Side-chain edits to a minibinder against a glucose-6-phosphate isomerase

The target is a glucose-6-phosphate isomerase from the Parcubacteria group, and the sequence used may represent one domain of the enzyme. The site consists of a β-strand near the amino terminus, the loops around it and a neighbouring patch of hydrophobic side chains. All structures here are predicted, and every change in binding is judged by computation rather than by experiment.

Target sequence: MIRGGSQKRNITIWEAGTVGGEYIKTYGHYHVDELDETYWILAGEGVILQQKLADPRVPDVVEEFKAIPVKAGDSVYMPPNVGHLAVNTGATWFVTADDSPVAGAGDSASMPVHADYESVKKMRGFAYYVVEKDGKPALVRNTLYKEIRHVDSGGLPISD

Starting design, a minibinder of 67 residues: MKKRLATNNYIYNPKTGKLTKIGQNGKFAKSQEEIDKKVLAIQKKYAEGDEPVSVTYISPGVIRVLQ

Predicted complex (target, then binder):
Amino acid sequence: MIRGGSQKRNITIWEAGTVGGEYIKTYGHYHVDELDETYWILAGEGVILQQKLADPRVPDVVEEFKAIPVKAGDSVYMPPNVGHLAVNTGATWFVTADDSPVAGAGDSASMPVHADYESVKKMRGFAYYVVEKDGKPALVRNTLYKEIRHVDSGGLPISD
Amino acid sequence: MKKRLATNNYIYNPKTGKLTKIGQNGKFAKSQEEIDKKVLAIQKKYAEGDEPVSVTYISPGVIRVLQ
């Protein structure tokens, strides 16, 4: 008996809209960056943010930031050691599936790499926010980040 | 800021069609009944296979300050 190559263990559903001008995004669900996973976009459109610190002990210096626009039918690989979050930039439901293992307790005493999780909290997010400008997504710099070495904006405009 | 994100976590069992809420973070602006019905409808549309699935629902919520 052969099933397909992936197991869609988790479904995530975002309403459309903004909070304070920022599109609806995941926050308290950052995952262990020592595991990889794949996201499948089942409905709607959005943006995946990926971010890697230059040094995990230095939270305000980013080696690479990527914004990856996605739509239904797409998939995105999340490498280990890379922080990520997903943003609903569409006008309707954004629905993803992913194959990460379902955690039993949710919060264990040994959370994933401290710098990635704690640095995101300290820095109040990633290096760029995804905001609505004139009905379209744009990147706005999070000025708590001192340095961002490589930026792949995914074609999104960067607003001052 | 009076709004922040709120989340519900569920397990969906495709064999029974049952959606069981297992956790919540934050407070929703909509009733839980309305949210649960919406989540079930969406999950039924995208469910694959016959294994239970973890489901997370995210929407704008409300902040209640009791200080």
């Amino acid at each position: 008996m052969i099933r397909g190559g992936s197991q869609k263990r988790n479904i995530t559903i975002w309403e459309a809209g903004t909070v304070g001008g920022e599109y609806i995004k995941t926050y308290g669900h950052y995952h262990v960056d020592e595991l990889d996973e794949t996201y499948w976009i089942l409905a709607g459109e959005g943006v995946i943010l990926q971010q890697k610190l230059a040094d995990p002990r230095v939270p305000d210096v980013v080696e690479e930031f990527k914004a990856i626009p996605v739509k239904a039918g797409d998939s995105v690989y999340m490498p280990p050691n890379v922080g990520h979050l997903a943003v609903n930039t569409g006008a309707t439901w954004f629905v993803t599936a992913d194959d990460s293992p379902v955690a039993g307790a949710g919060d264990s005493a040994s959370m994933p790499v401290h710098a990635d999780y704690e640095s995101v909290k300290k820095m109040r997010g990633f290096a760029y926010y995804v905001v609505e400008k004139d009905g379209k997504p744009a990147l706005v710099r999070n000025t708590l980040y001192k340095e961002i070495r490589h930026v792949d904006s995914g074609g999104l405009p960067i607003s001052d | 800021m009076k709004k922040r994100l709120a989340t519900n976590n569920y397990i969906y069992n495709p064999k029974t069609g049952k959606l069981t809420k297992i956790g919540q973070n934050g407070k929703f602006a909509k009733s839980q009944e309305e949210i649960d019905k919406k989540v079930l409808a969406i999950q039924k549309k995208y469910a694959e296979g016959d294994e239970p699935v973890s489901v997370t629902y995210i929407s704008p919520g409300v902040i209640r300050v009791l200080q």

In the starting model, the binder's third strand runs along the target's strand, forming backbone hydrogen bonds with Arg9, Ile11, Ile13 and Glu15. The binder's helix lies against the target's Ile13, Leu42, Ala43, Trp93 and Val95, while binder loops reach the target's Val19 and Ile24. Each step makes one edit to the incumbent, the best design so far, and is compared with it.

The first step, Arg4Tyr, gives a much poorer predicted binder. Arg4 lies in a binder loop and only grazes the target's Val19, yet with tyrosine there the binder cannot be placed reliably on the target. So marginal a contact does not explain so large a loss, and the starting design remains the incumbent.

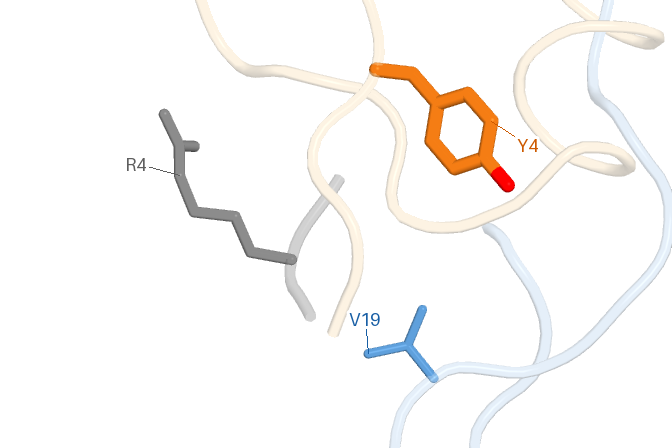
Arg4Tyr laid onto the earlier design's pose near the target's Val19, with the old side chain in gray, the new one in orange and target residues in blue. Throughout, dashed lines are the polar contacts of just the one model drawn; the text goes by what most predictions agree on, which may be fewer bonds.

Ile58Glu, in the binder's third strand, is predicted to weaken binding. Isoleucine rests against the target's Trp14, Ile24 and Thr26, and its backbone bonds to Ile13 and Glu15. Glutamate preserves the backbone bonds and still meets Trp14 and Thr26, but loses Ile24. The likely cost is that of putting a charge where a branched hydrocarbon covered a largely nonpolar surface. The edit is dropped.

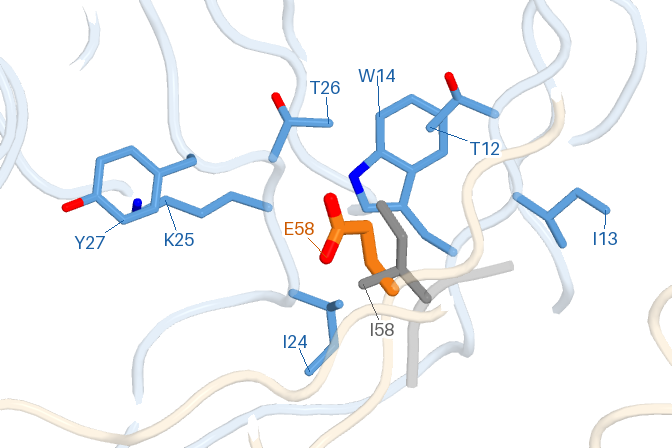
Ile58Glu among the target's Ile13, Trp14, Ile24 and Thr26.

With Pro60Val, predicted affinity is essentially unchanged. In the loop after the third strand, valine touches the target's Val19 and Ile24 just as proline does, although the binder's Tyr57 loses contact with the target's Trp93. Either small nonpolar residue seems to serve, and the incumbent keeps proline.

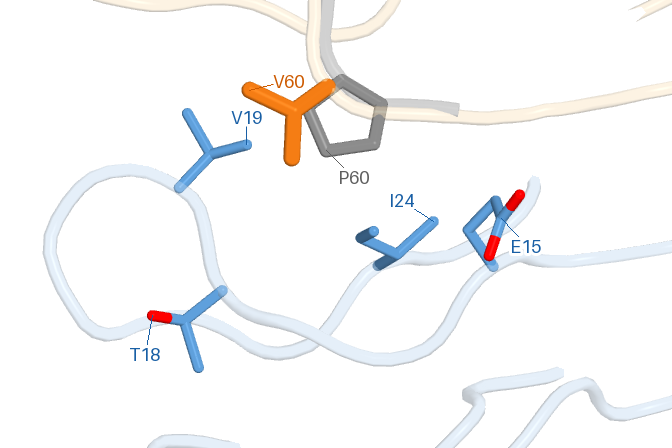
Pro60Val beside the target's Val19 and Ile24.

Tyr46Val makes the modelled interaction far weaker. From the binder's helix, the tyrosine reaches the target's Leu42, Ala43 and Val95, whereas the valine variant has no dependable docked arrangement. Valine is probably too short to span this patch, and its β-branching is also less suited to a helix. Tyrosine stays.

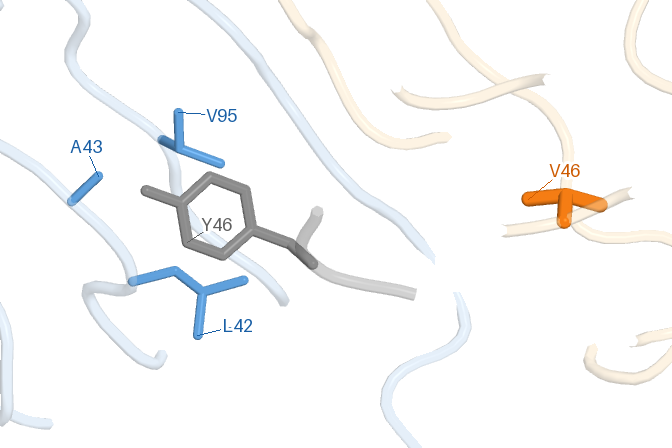
Tyr46Val laid onto the earlier design's pose, with the target's Leu42, Ala43 and Val95.

The next step, Gly23Pro in the binder's second strand, decreases predicted affinity. Neither residue makes a lasting contact with the target, but the binder settles in a different position and its Val53 parts from the target's Asn10. Proline restricts the backbone and lacks an amide hydrogen, so it may distort the binder's own sheet and affect the interface indirectly. It is not retained.

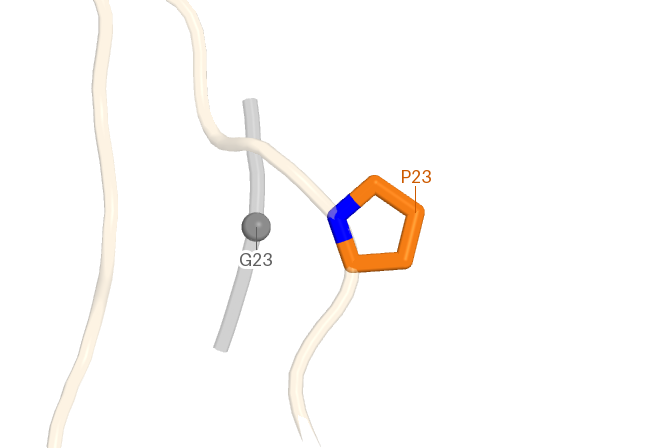
Gly23Pro, with no target residue close enough to be drawn.

Tyr57Arg is predicted to weaken binding greatly. This third-strand tyrosine lies against the target's Ile13, Glu15 and Trp93 and forms a hydrogen bond with Glu15. Arginine could in principle pair with that glutamate, but it holds no consistent contact with the target. The binder also moves, and its Tyr46 loses the target's Val95. A flexible, charged chain appears to be a poor substitute for the ring, and the edit is discarded.

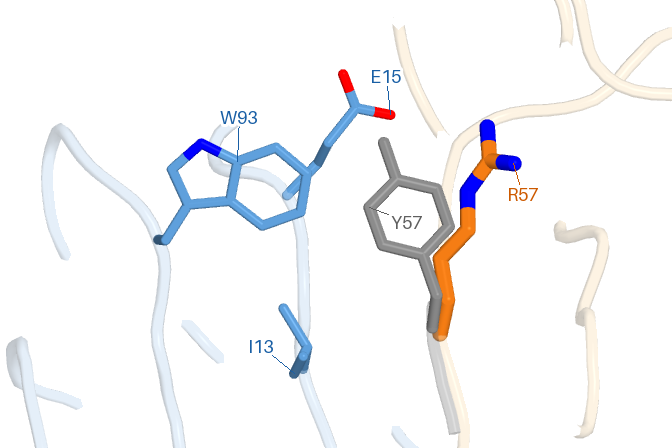
Tyr57Arg with the target's Ile13, Glu15 and Trp93.

Lys30Arg leaves the modelled interaction about as strong as before. Both residues form a salt bridge from a binder loop to the target's Glu15, which suggests that the two positive side chains are interchangeable here. The incumbent is unchanged.

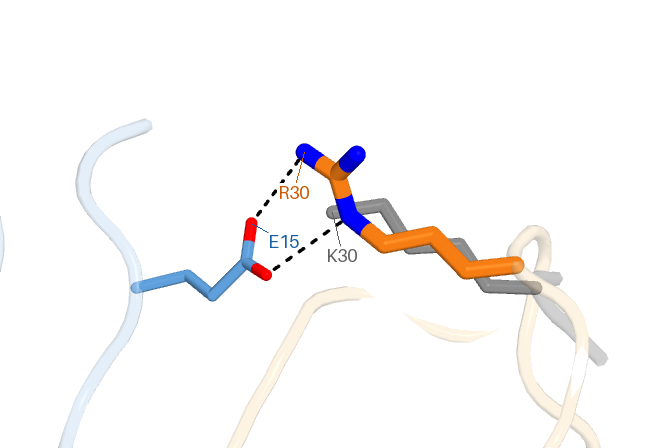
Lys30Arg facing the target's Glu15.

Lys18Glu makes no appreciable difference to predicted affinity. The edit reverses a charge in the binder's second strand, but neither side chain engages the target in a sustained way, which probably explains the tolerance. It is not carried forward.

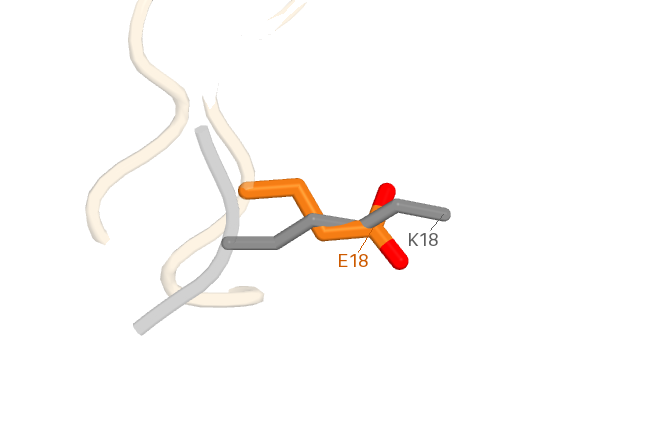
Lys18Glu, with no target residue near enough to appear.

Tyr57Phe yields a predicted binder on a par with the incumbent. Phenylalanine keeps the contacts with the target's Ile13, Glu15 and Trp93 but, lacking the hydroxyl, gives up the hydrogen bond to Glu15. Set beside the arginine variant, this implies that the position contributes mainly through its aromatic ring and that the hydrogen bond is dispensable. With nothing gained, tyrosine remains.

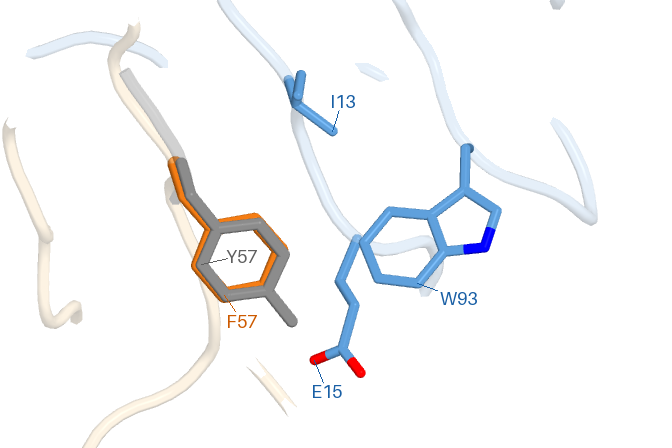
Tyr57Phe against the target's Ile13, Glu15 and Trp93.

After Ser54Gln, predicted binding holds level. The side chain of this third-strand residue exchanges a contact with the target's Asn10 for one with Gly104, while the backbone bonds to Arg9 and Ile11 persist. The position seems to act chiefly through its main chain, and serine is kept.

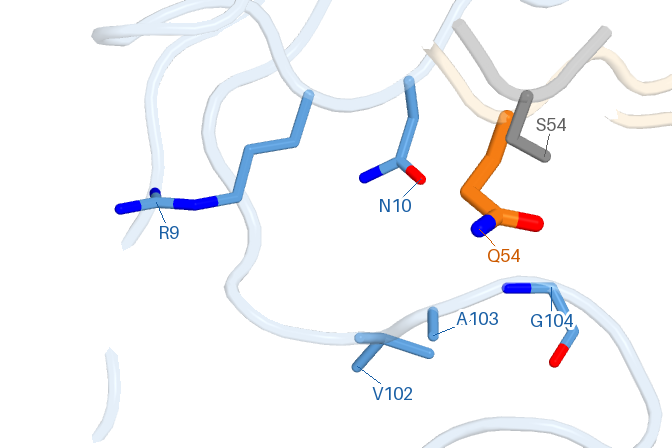
Ser54Gln near the target's Arg9, Asn10 and Gly104.

Leu5Glu increases predicted affinity. In a loop near the binder's amino terminus, leucine touches the target's Ile24. Glutamate maintains that contact and adds a hydrogen bond to the backbone of the target's Lys25. Its methylene groups can plausibly stand in for part of the leucine while its carboxylate accepts a bond that no hydrocarbon can. This variant becomes the incumbent, and later steps carry Glu5.

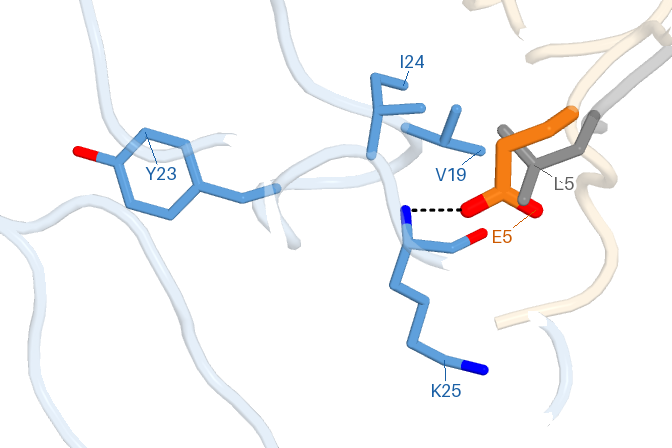
Leu5Glu beside the target's Val19, Tyr23, Ile24 and Lys25.

Ile58Lys is a poorer predicted binder than the new incumbent, in which the isoleucine contacts the target's Thr12, Trp14, Ile24 and Thr26. Lysine keeps the backbone bonds, Trp14 and Ile24, but trades the two threonines for the target's Lys25. A new contact between the binder's Pro60 and the target's Gly17 does not compensate. Since both charges fare worse here with strand pairing intact, the position probably favors a compact hydrophobic side chain. Isoleucine stays.

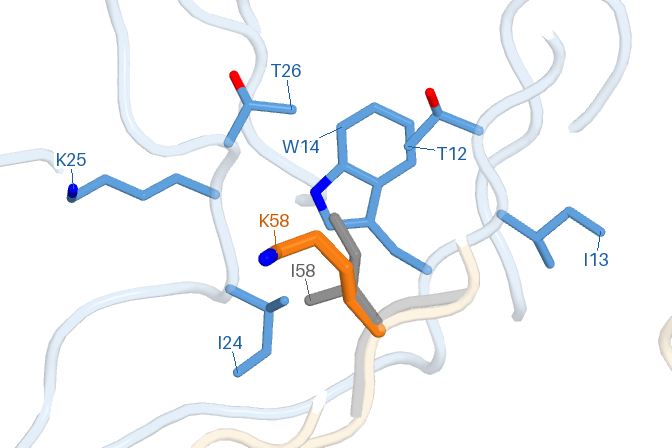
Ile58Lys among the target's Thr12, Trp14, Ile24, Lys25 and Thr26.

With Gln43Met, the modelled interaction gets stronger. Glutamine, on the binder's helix, only brushes the target's Ile11, whereas methionine settles against it. Replacing a polar amide with a flexible nonpolar chain of similar length likely covers the isoleucine better, and the gain comes even though the binder's Tyr46 loses the target's Val95. Met43 joins Glu5 in the incumbent.

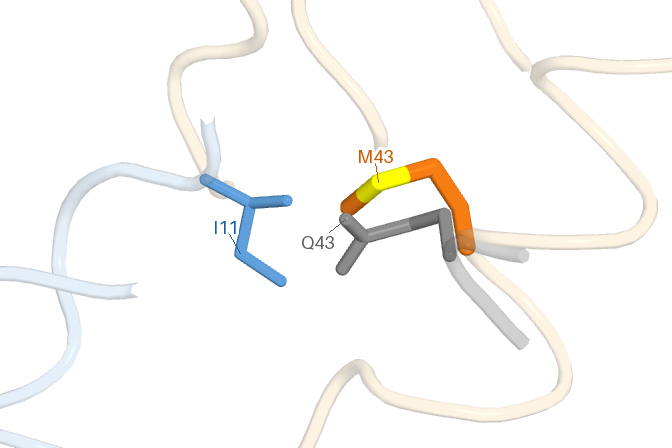
Gln43Met next to the target's Ile11.

Ala47Val has little net effect on predicted binding. Alanine, in the loop after the binder's helix, hardly reaches the target's Ile11, while valine contacts both Ile11 and Ile2. The binder's Tyr46 and Glu48 gain backbone hydrogen bonds to the target's Ile2, and Glu48 also meets Met1. In return, Glu48 loses its salt bridge to the target's Lys8, and the binder's Val53 loses Asn10 and Ile11. The gains and losses appear to cancel, and the edit is not adopted.

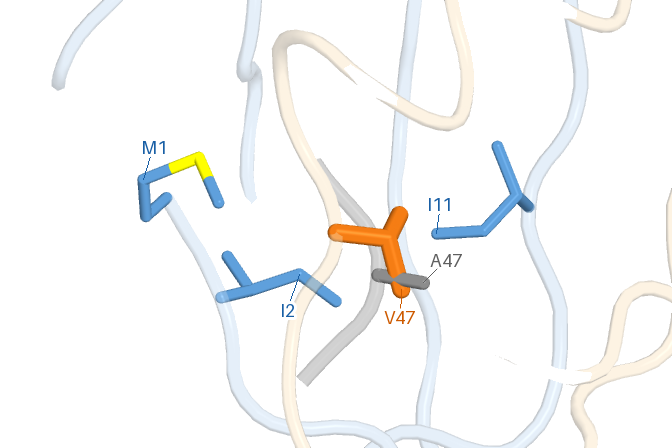
Ala47Val with the target's Met1, Ile2 and Ile11.

Val53Tyr is predicted neither to strengthen nor to weaken binding noticeably. Valine, in the third strand, contacts the target's Asn10 and Ile11, and tyrosine retains only Ile11. The binder's Lys30 and Pro60 gain contacts with the target's Glu15 and Val19 respectively, while the salt bridge to the target's Lys8 disappears. The larger ring is accommodated without evident benefit, so valine is retained.

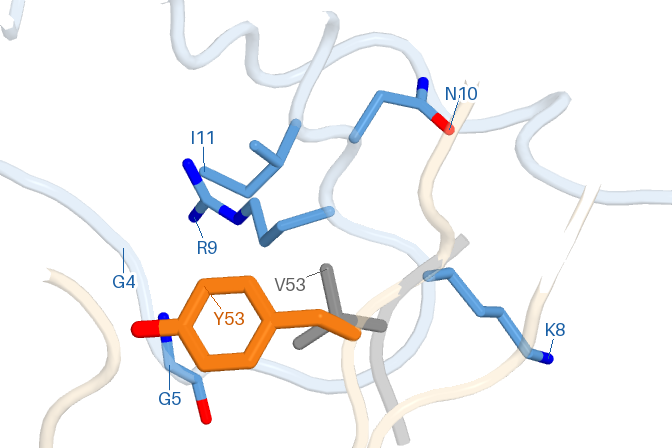
Val53Tyr near the target's Lys8, Asn10 and Ile11.

Met43Phe decreases predicted affinity. Phenylalanine still contacts the target's Ile11, but the target's Val95 now meets the binder's Tyr46 instead of Ile42, and the Lys8 salt bridge is lost. That bridge was also lost in the two preceding steps without a net penalty, so it is unlikely to be the whole explanation. The rigid, bulky ring may fit between helix and target less well than methionine does. The incumbent keeps Met43.

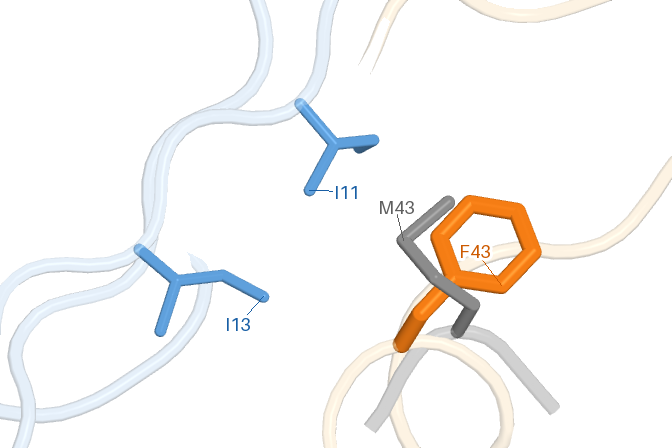
Met43Phe beside the target's Ile11 and Ile13.

The best design overall therefore carries Leu5Glu and Gln43Met. It is a far better predicted binder than the starting design, and its interface is modelled with confidence.

Final design: MKKREATNNYIYNPKTGKLTKIGQNGKFAKSQEEIDKKVLAIMKKYAEGDEPVSVTYISPGVIRVLQ

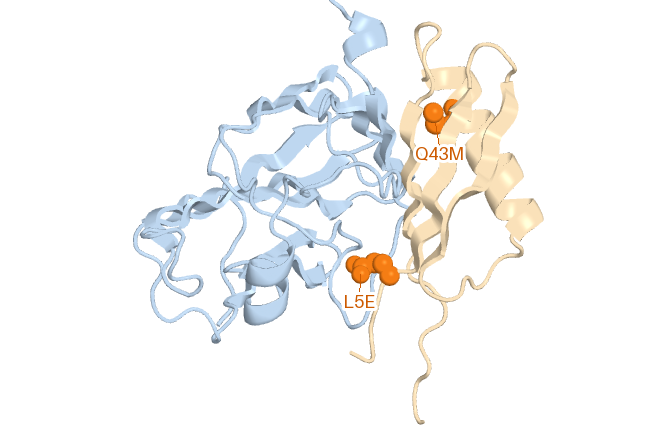
The whole final complex, with the target in pale blue, the binder in pale orange and the side chains that differ from the start as orange spheres.

Taken together, the predictions favor a binder that pairs a strand with the target's backbone from Arg9 to Glu15 and covers the nonpolar surfaces on either side. On the binder, this means an aromatic ring at position 57 against the target's Ile13 and Trp93, a hydrophobic residue such as isoleucine at 58 against Trp14 and Ile24, and a large side chain such as tyrosine at 46 over Leu42 and Ala43. Predicted affinity also benefits from flexible, nonpolar methionine at binder position 43, against the target's Ile11, and from glutamate at 5, which touches the target's Ile24 while bonding to the backbone of Lys25.

Binder positions 18, 30, 47, 53, 54 and 60 tolerate the substitutions tried, with either lysine or arginine at 30 pairing with the target's Glu15. The predictions disfavor either charge at binder position 58, arginine at 57, shortening 46 to valine and enlarging 43 to phenylalanine. They also disfavor proline at 23 and tyrosine at 4, although the original residues there make little or no contact with the target.